# Designing an antibody against an Enterococcus oxidoreductase

Our target is a short chain dehydrogenase/reductase family oxidoreductase from Enterococcus, possibly just one domain of it.

Target sequence: MLKDYIVLITGATSGIGLATTKEFLDQGATVIGIGRNFSRTKDLGENFLPFKCDVTDEEQIKAAVVFAQEKFGRLDSLICNAGSAIVGTVEKC

Starting antibody Fv: VH: EVQLVESGGGLVQPGGSLRLSCAASGFTFSDSPLTWVRQAPGKGLEWVSVIALYPRPPYADSVKGRFTISRHNSKNTLFLQMNSLRAEDTAVYYCARLTIRGAMVVWGQGTTVTVSS VL: DIQMTQSPSSLSASVGDRVTITCRASQSVIDYLNWYQQKPGKAPKLLIFAADSLQTGAPSRFSGSGSGTDFTLTISSLQPEDFATYYCQQDFSFKSMTFGQGTKLEIK

Folding the sequences together gives this model.
Amino acid sequence: MLKDYIVLITGATSGIGLATTKEFLDQGATVIGIGRNFSRTKDLGENFLPFKCDVTDEEQIKAAVVFAQEKFGRLDSLICNAGSAIVGTVEKC
Amino acid sequence: EVQLVESGGGLVQPGGSLRLSCAASGFTFSDSPLTWVRQAPGKGLEWVSVIALYPRPPYADSVKGRFTISRHNSKNTLFLQMNSLRAEDTAVYYCARLTIRGAMVVWGQGTTVTVSS
Amino acid sequence: DIQMTQSPSSLSASVGDRVTITCRASQSVIDYLNWYQQKPGKAPKLLIFAADSLQTGAPSRFSGSGSGTDFTLTISSLQPEDFATYYCQQDFSFKSMTFGQGTKLEIK
Repeated sequence: MLKDYIVLITGATSGIGLATTKEFLDQGATVIGIGRNFSRTKDLGENFLPFKCDVTDEEQIKAAVVFAQEKFGRLDSLICNAGSAIVGTVEKC
Repeated sequence: EVQLVESGGGLVQPGGSLRLSCAASGFTFSDSPLTWVRQAPGKGLEWVSVIALYPRPPYADSVKGRFTISRHNSKNTLFLQMNSLRAEDTAVYYCARLTIRGAMVVWGQGTTVTVSS
Repeated sequence: DIQMTQSPSSLSASVGDRVTITCRASQSVIDYLNWYQQKPGKAPKLLIFAADSLQTGAPSRFSGSGSGTDFTLTISSLQPEDFATYYCQQDFSFKSMTFGQGTKLEIK
């Protein structure tokens, strides 16, 4: 199970990204969800943390990583909705 | 039923030490972020420290280096070790349970610390 | 640290009044803003989380709004039990989970 696992997911609010988000939440992870509209995520519970940003804007994505580091001191995975995933501990920049 | 009960407050001289306890019941203690918040007489709320997923607990600048937050999961107890106490540390100290997001959903009743000669 | 500034520091109002209290953050906290109510001699109680979400058990006359730096707590029709001090608090940063200075709401 993924208890205490901190994952950041781009495109988290629809399609494959939302399904991925739900699976991580079901496994006990904390999910920081990157998106622009969170209307479809209202019922995901307190372990889902919305972060509004434009996923095509590299500086806003960097801000989301900083948010994870400031809030939790770690980021275990970054999952990009474009079909790639990076698994590991993200050190503070 | 979720409950938090603080204890260990009292009168202490400047430069002294005191350890506060927060006994928890009615929830899964090991999974919950926990915090200390204090309130000086007639003043507002001041966050002190939090113990969560973060490997090193953060502290308010006013207490950094003097206070240590810790938890003992087998006893369902949160602690605040307070060293080098100053008059400005005089306050009611509350413990609270947080959501992962950081909302303080359950509060204890508070324990009073008075630092005076 | 993210500084939280409430306005007004105090106000007087009558039962039945619509009351608004504002909170400004020194930098964006997105929607990571909570509101608490505290009565004299009691611990604070969560009213609103995530800027606009009503906590379970809180009266529906309380509502929150705002995002980024500017936030508002509204009481649509003031009741006798609502005379208390209200605090905003940001939970964007666990490094410093700062509160506003409080707004004391008194009976007129």

Residues marked HC or LC belong to the antibody's heavy or light chain, and all others to the target. Numbering runs sequentially along each chain.

The site includes a helix carrying Phe67, Glu70, Lys71 and Phe72, a strand carrying Leu49 to Lys52, and nearby loops. Every structure and binding effect we discuss comes from computation, not measurement.

## LC S93D

With LC S93D, predicted affinity is far lower. LC Ser93 only grazes Glu70, and aspartate there leaves the complex without a reliable pose. Repulsion between neighboring acids is a plausible cause. The starting design remains the running best.

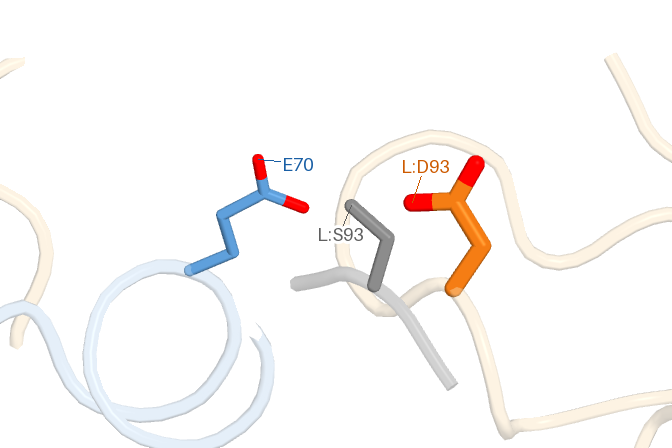
LC S93D beside Glu70, with the old side chain gray, the new one orange and target residues blue. The close-ups each come from a single predicted structure, whose polar contacts are dashed; only those that persist from model to model count as bonds in the text.

## HC S30I + D31T

HC S30I + D31T is predicted to be damaging. HC position 30 has no lasting target contact either way. HC Asp31 forms a salt bridge with Lys3, whereas neutral threonine merely rests against it. Losing that charge pairing may explain the result, and we drop both substitutions.

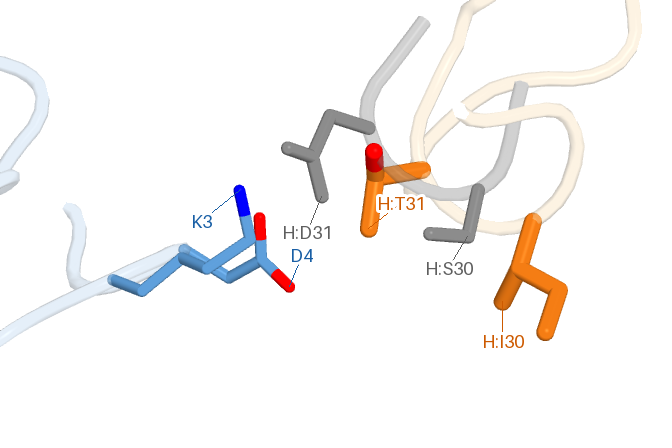
HC S30I + D31T with Lys3 and Asp4.

## HC Y54R + LC F94S

Predicted affinity increases with HC Y54R + LC F94S. HC Tyr54 lies against Gly73, while arginine hydrogen-bonds to the backbone of Gln69 and Glu70 and leans on Phe72. LC Phe94 simply packs against Lys71; serine keeps that contact, hydrogen-bonds to the Lys71 backbone, and pairs its own backbone with that of Glu70.

Helix ends often expose carbonyls that welcome hydrogen-bond donors, which may be why this works. We cannot divide the credit, but together these substitutions give the new running best.

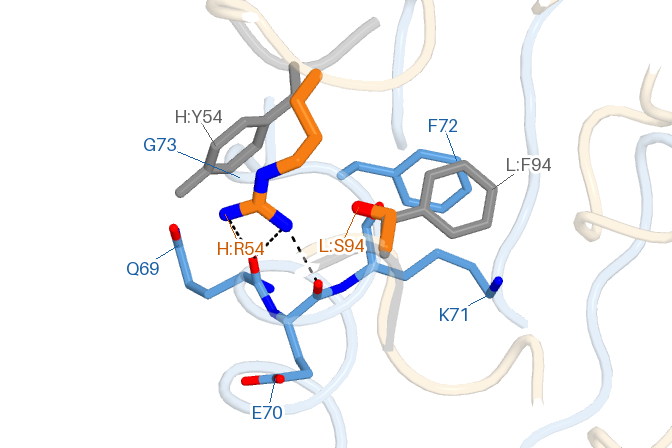
HC Y54R + LC F94S with the stretch from Gln69 to Gly73.

## LC D91K + S93G

LC D91K + S93G makes predicted binding much weaker. LC Lys91 keeps the aspartate's backbone hydrogen bond to Lys71 but brings positive charges together, a likely cost. Glycine removes the hydrogen bond that LC Ser93 now makes with Glu70, and HC Arg101 also loses its bond to Lys71. Neither substitution stays.

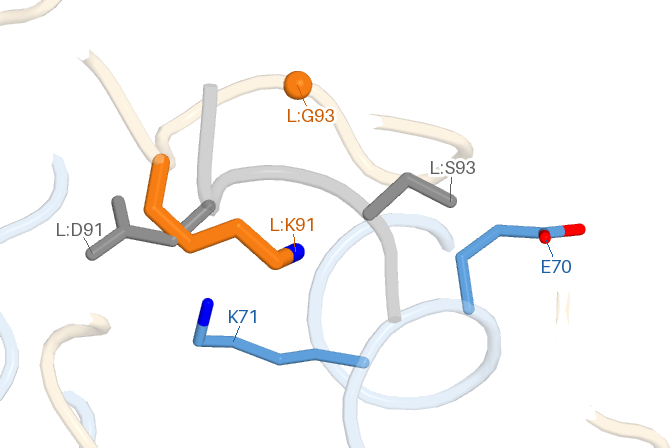
LC D91K + S93G with Glu70 and Lys71.

## HC I100R + LC S94D

For HC I100R + LC S94D, predicted affinity decreases. HC Arg100 keeps the isoleucine's Phe72 contact and reaches Thr30, Glu46 and Asn47. But LC Asp94 loses the serine's hydrogen bonds, and its neighbors loosen their hold on Glu70. Those losses may outweigh the gains, and we discard the pair.

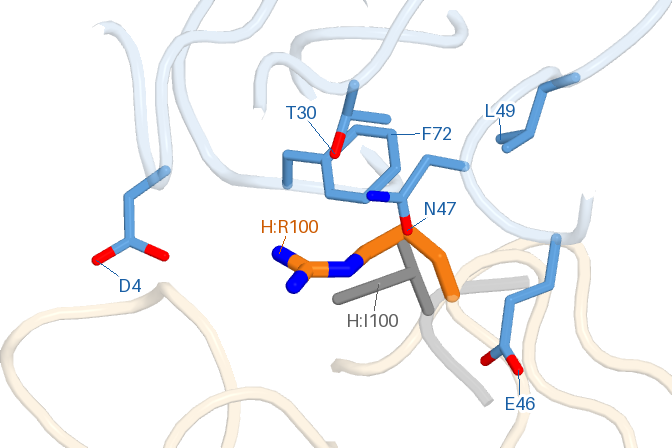
HC I100R with Thr30, Glu46, Asn47, Leu49 and Phe72.

## HC L53I + LC S53G

HC L53I + LC S53G is predicted to be tolerated. At HC position 53, isoleucine meets Phe72 just as the similarly hydrophobic leucine does, and LC position 53 makes no sustained contact. The running best stands.

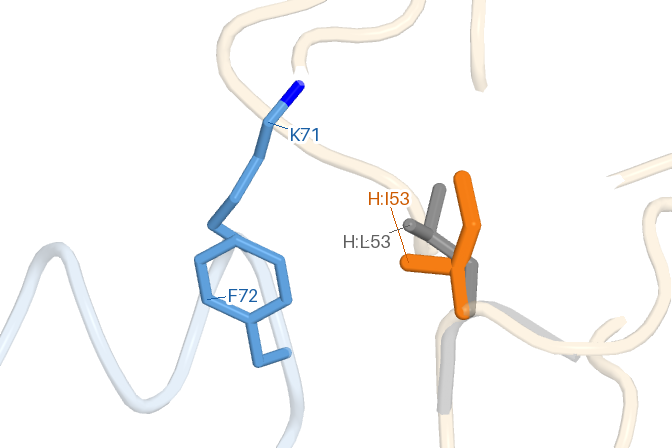
HC L53I with Lys71 and Phe72.

## HC R54L + LC S94A

Predicted binding is weaker with HC R54L + LC S94A. HC Leu54 still touches Phe72 but cannot reproduce the arginine's hydrogen bonds. LC Ala94 keeps the backbone pairing with Glu70 and loses the bond to Lys71. Packing alone seems a poor replacement here, so we keep arginine and serine.

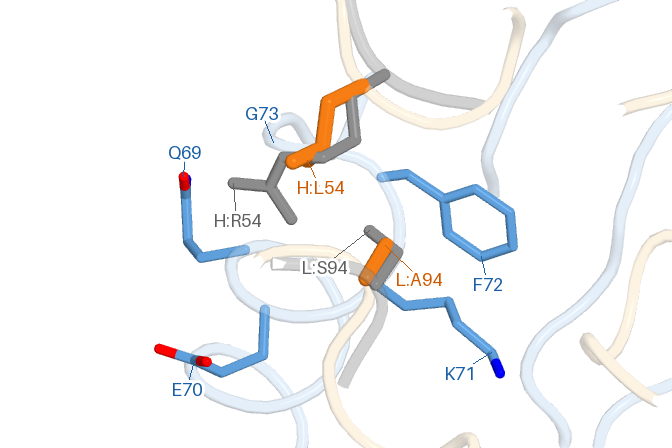
HC R54L + LC S94A with the stretch from Gln69 to Gly73.

## LC I30Q

LC I30Q is predicted to be advantageous. Isoleucine touches only Phe51. The longer glutamine keeps that contact, extends to Lys52 and hydrogen-bonds to its backbone, so an amide appears well suited to this strand. Elsewhere, HC Ile100 gains a backbone hydrogen bond to Glu46. This design becomes the running best.

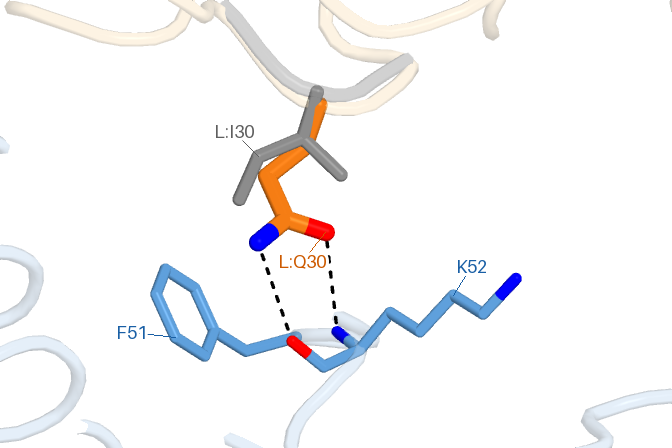
LC I30Q with Phe51 and Lys52.

## HC R56Y + I100T

HC R56Y + I100T leaves predicted affinity about level. HC position 56 stays free of the target. HC Thr100 preserves the Glu46 and Phe72 contacts and trades packing on Asn47 for a hydrogen bond, apparently an even exchange. We adopt neither.

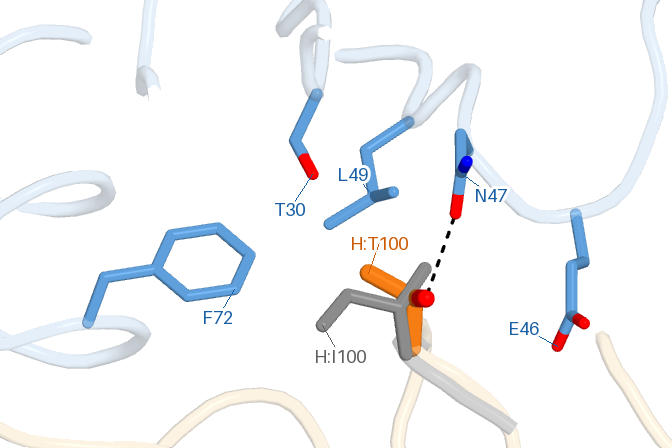
HC I100T with Glu46, Asn47, Phe72 and their neighbors.

## HC T28N + I100T

With HC T28N + I100T, predicted binding is essentially unchanged. Neither residue at HC position 28 settles against the target, and the hydroxyl-bearing HC Thr100 again hydrogen-bonds to Asn47. The running best holds.

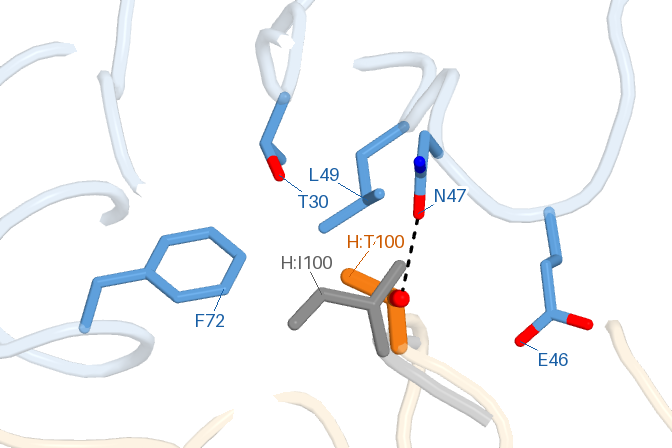
HC I100T with Thr30, Glu46, Asn47, Leu49 and Phe72.

## HC R56Y

HC R56Y alone is predicted to be neutral. Neither arginine nor tyrosine engages the target, which suggests that this substitution hid no real effect of HC I100T earlier. We leave it out.

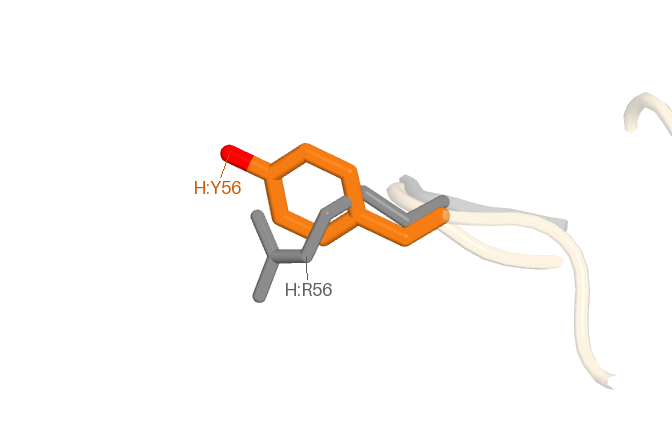
HC R56Y, with no target residue near enough to draw.

## HC P55E + LC S93I

Predicted affinity hardly moves with HC P55E + LC S93I. HC Pro55 rests on Gly73, whereas glutamate only skims Phe72. LC Ile93 gives up the serine's hydrogen bond to Glu70, and LC Ser94 loses its backbone pairing there. The contacts do not explain why this costs so little, but those bonds appear dispensable in this design. We carry neither substitution forward.

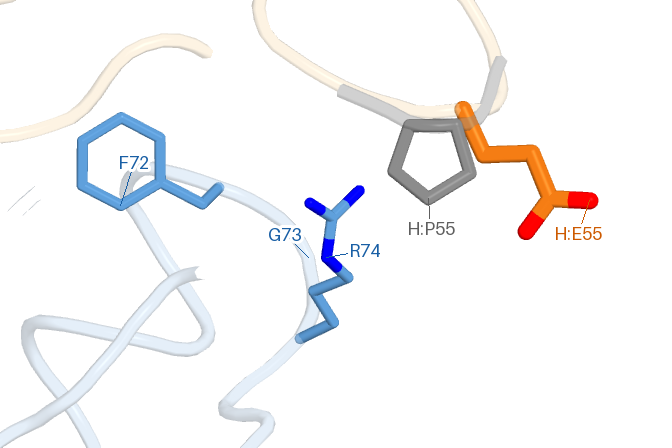
HC P55E with Phe72, Gly73 and Arg74.

## LC S94D

On its own, LC S94D gives lower predicted affinity. Aspartate gains a salt bridge with Lys71 but loses the serine's hydrogen bonds to the Glu70 and Lys71 backbone. A carboxylate cannot donate to a carbonyl and may sit poorly near Glu70, so even a new salt bridge need not pay. Serine stays.

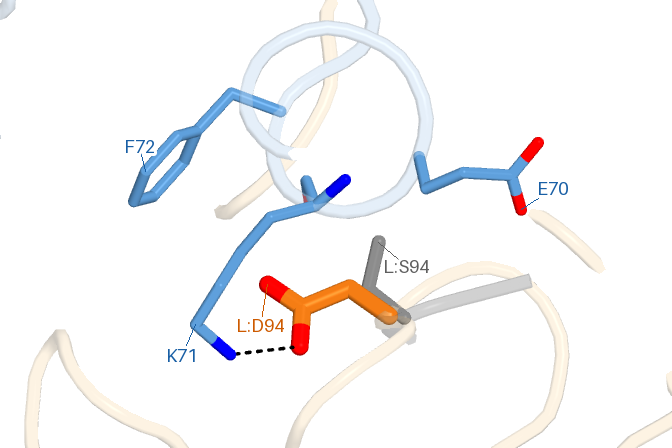
LC S94D with Glu70, Lys71 and Phe72.

## HC L53D + LC S94G

HC L53D + LC S94G is predicted to make little difference. HC Leu53, by now only brushing the helix, becomes an aspartate near the like-charged Asp4. LC Gly94 loses the serine's hydrogen bonds, while LC Asp52 gains a salt bridge with Lys42. That may compensate, though the contacts give no firm explanation. We keep the running best.

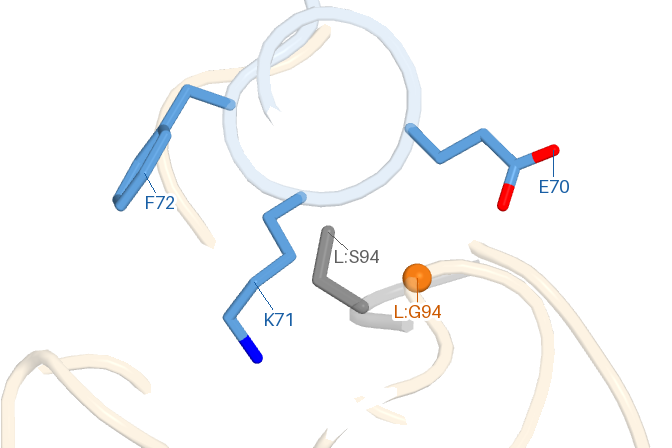
LC S94G with Glu70, Lys71 and Phe72.

## LC Y32W + S94R

Predicted affinity decreases sharply with LC Y32W + S94R. Tryptophan keeps the tyrosine's packing on Leu49 and Phe67 and its hydrogen bond to the Pro50 backbone. LC Arg94 loses the serine's hydrogen bonds and puts positive charge beside Lys71, and several HC contacts also go. We suspect repulsion, though the larger ring could contribute. Both substitutions are dropped.

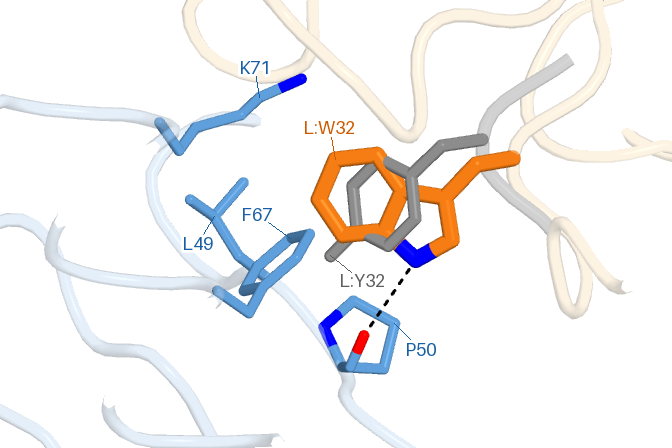
LC Y32W with Leu49, Pro50, Phe67 and Lys71.

## HC P55D + LC Q30V

With HC P55D + LC Q30V, predicted binding is weaker. HC Asp55 trades the proline's Gly73 contact for a salt bridge with Arg74. LC Val30 keeps Phe51 but loses Lys52, and LC Tyr32 slips off Leu49 and Pro50. As with isoleucine, a branched hydrophobic residue seems to serve this strand less well than glutamine. We keep neither substitution.

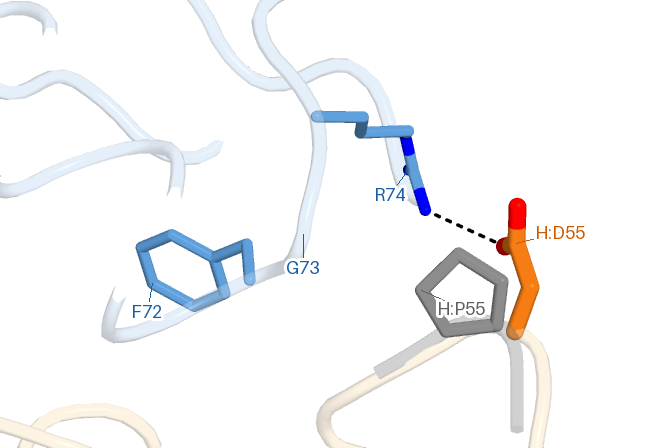
HC P55D with Phe72, Gly73 and Arg74.

## The final design

The best design overall carries HC Y54R + LC I30Q + LC F94S, and its predicted affinity is far higher than at the start, with a confidently modelled interface.

Final sequence: VH: EVQLVESGGGLVQPGGSLRLSCAASGFTFSDSPLTWVRQAPGKGLEWVSVIALRPRPPYADSVKGRFTISRHNSKNTLFLQMNSLRAEDTAVYYCARLTIRGAMVVWGQGTTVTVSS VL: DIQMTQSPSSLSASVGDRVTITCRASQSVQDYLNWYQQKPGKAPKLLIFAADSLQTGAPSRFSGSGSGTDFTLTISSLQPEDFATYYCQQDFSSKSMTFGQGTKLEIK

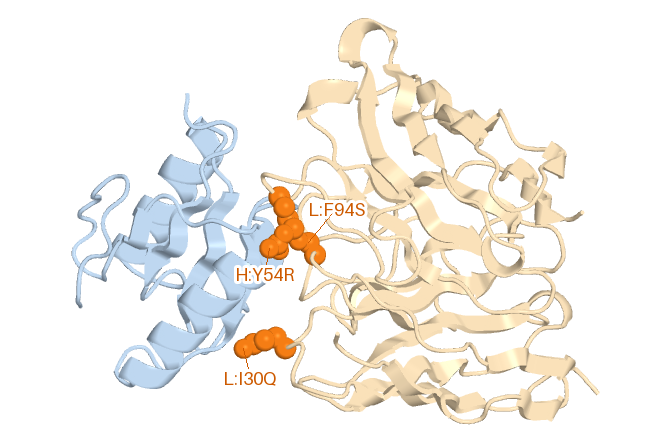
The final complex, with the target pale blue, the antibody pale orange and the changed side chains as orange spheres.

## What this target wants

The predictions favor polar side chains that reach the target's backbone: LC Gln30 at Lys52 and, as a pair, HC Arg54 and LC Ser94 at the helix end. Around these, the modelled interface rests on aromatic LC Tyr32 and LC Phe92 against Leu49 to Phe51 and Phe67, and on isoleucine or threonine at HC position 100 against Phe72. HC Asp31 and LC Lys95 supply opposite charges to Lys3 and Glu70, while LC Asp91 and HC Arg101 hold Lys71 through backbone hydrogen bonds.

The predictions argue against aspartate at LC positions 93 and 94 and, less certainly because other substitutions came along, against positive charge at LC positions 91 and 94. With Glu70 and Lys71 side by side, a charge that suits one may offend the other, so the favored choice at LC position 94 is small and neutral.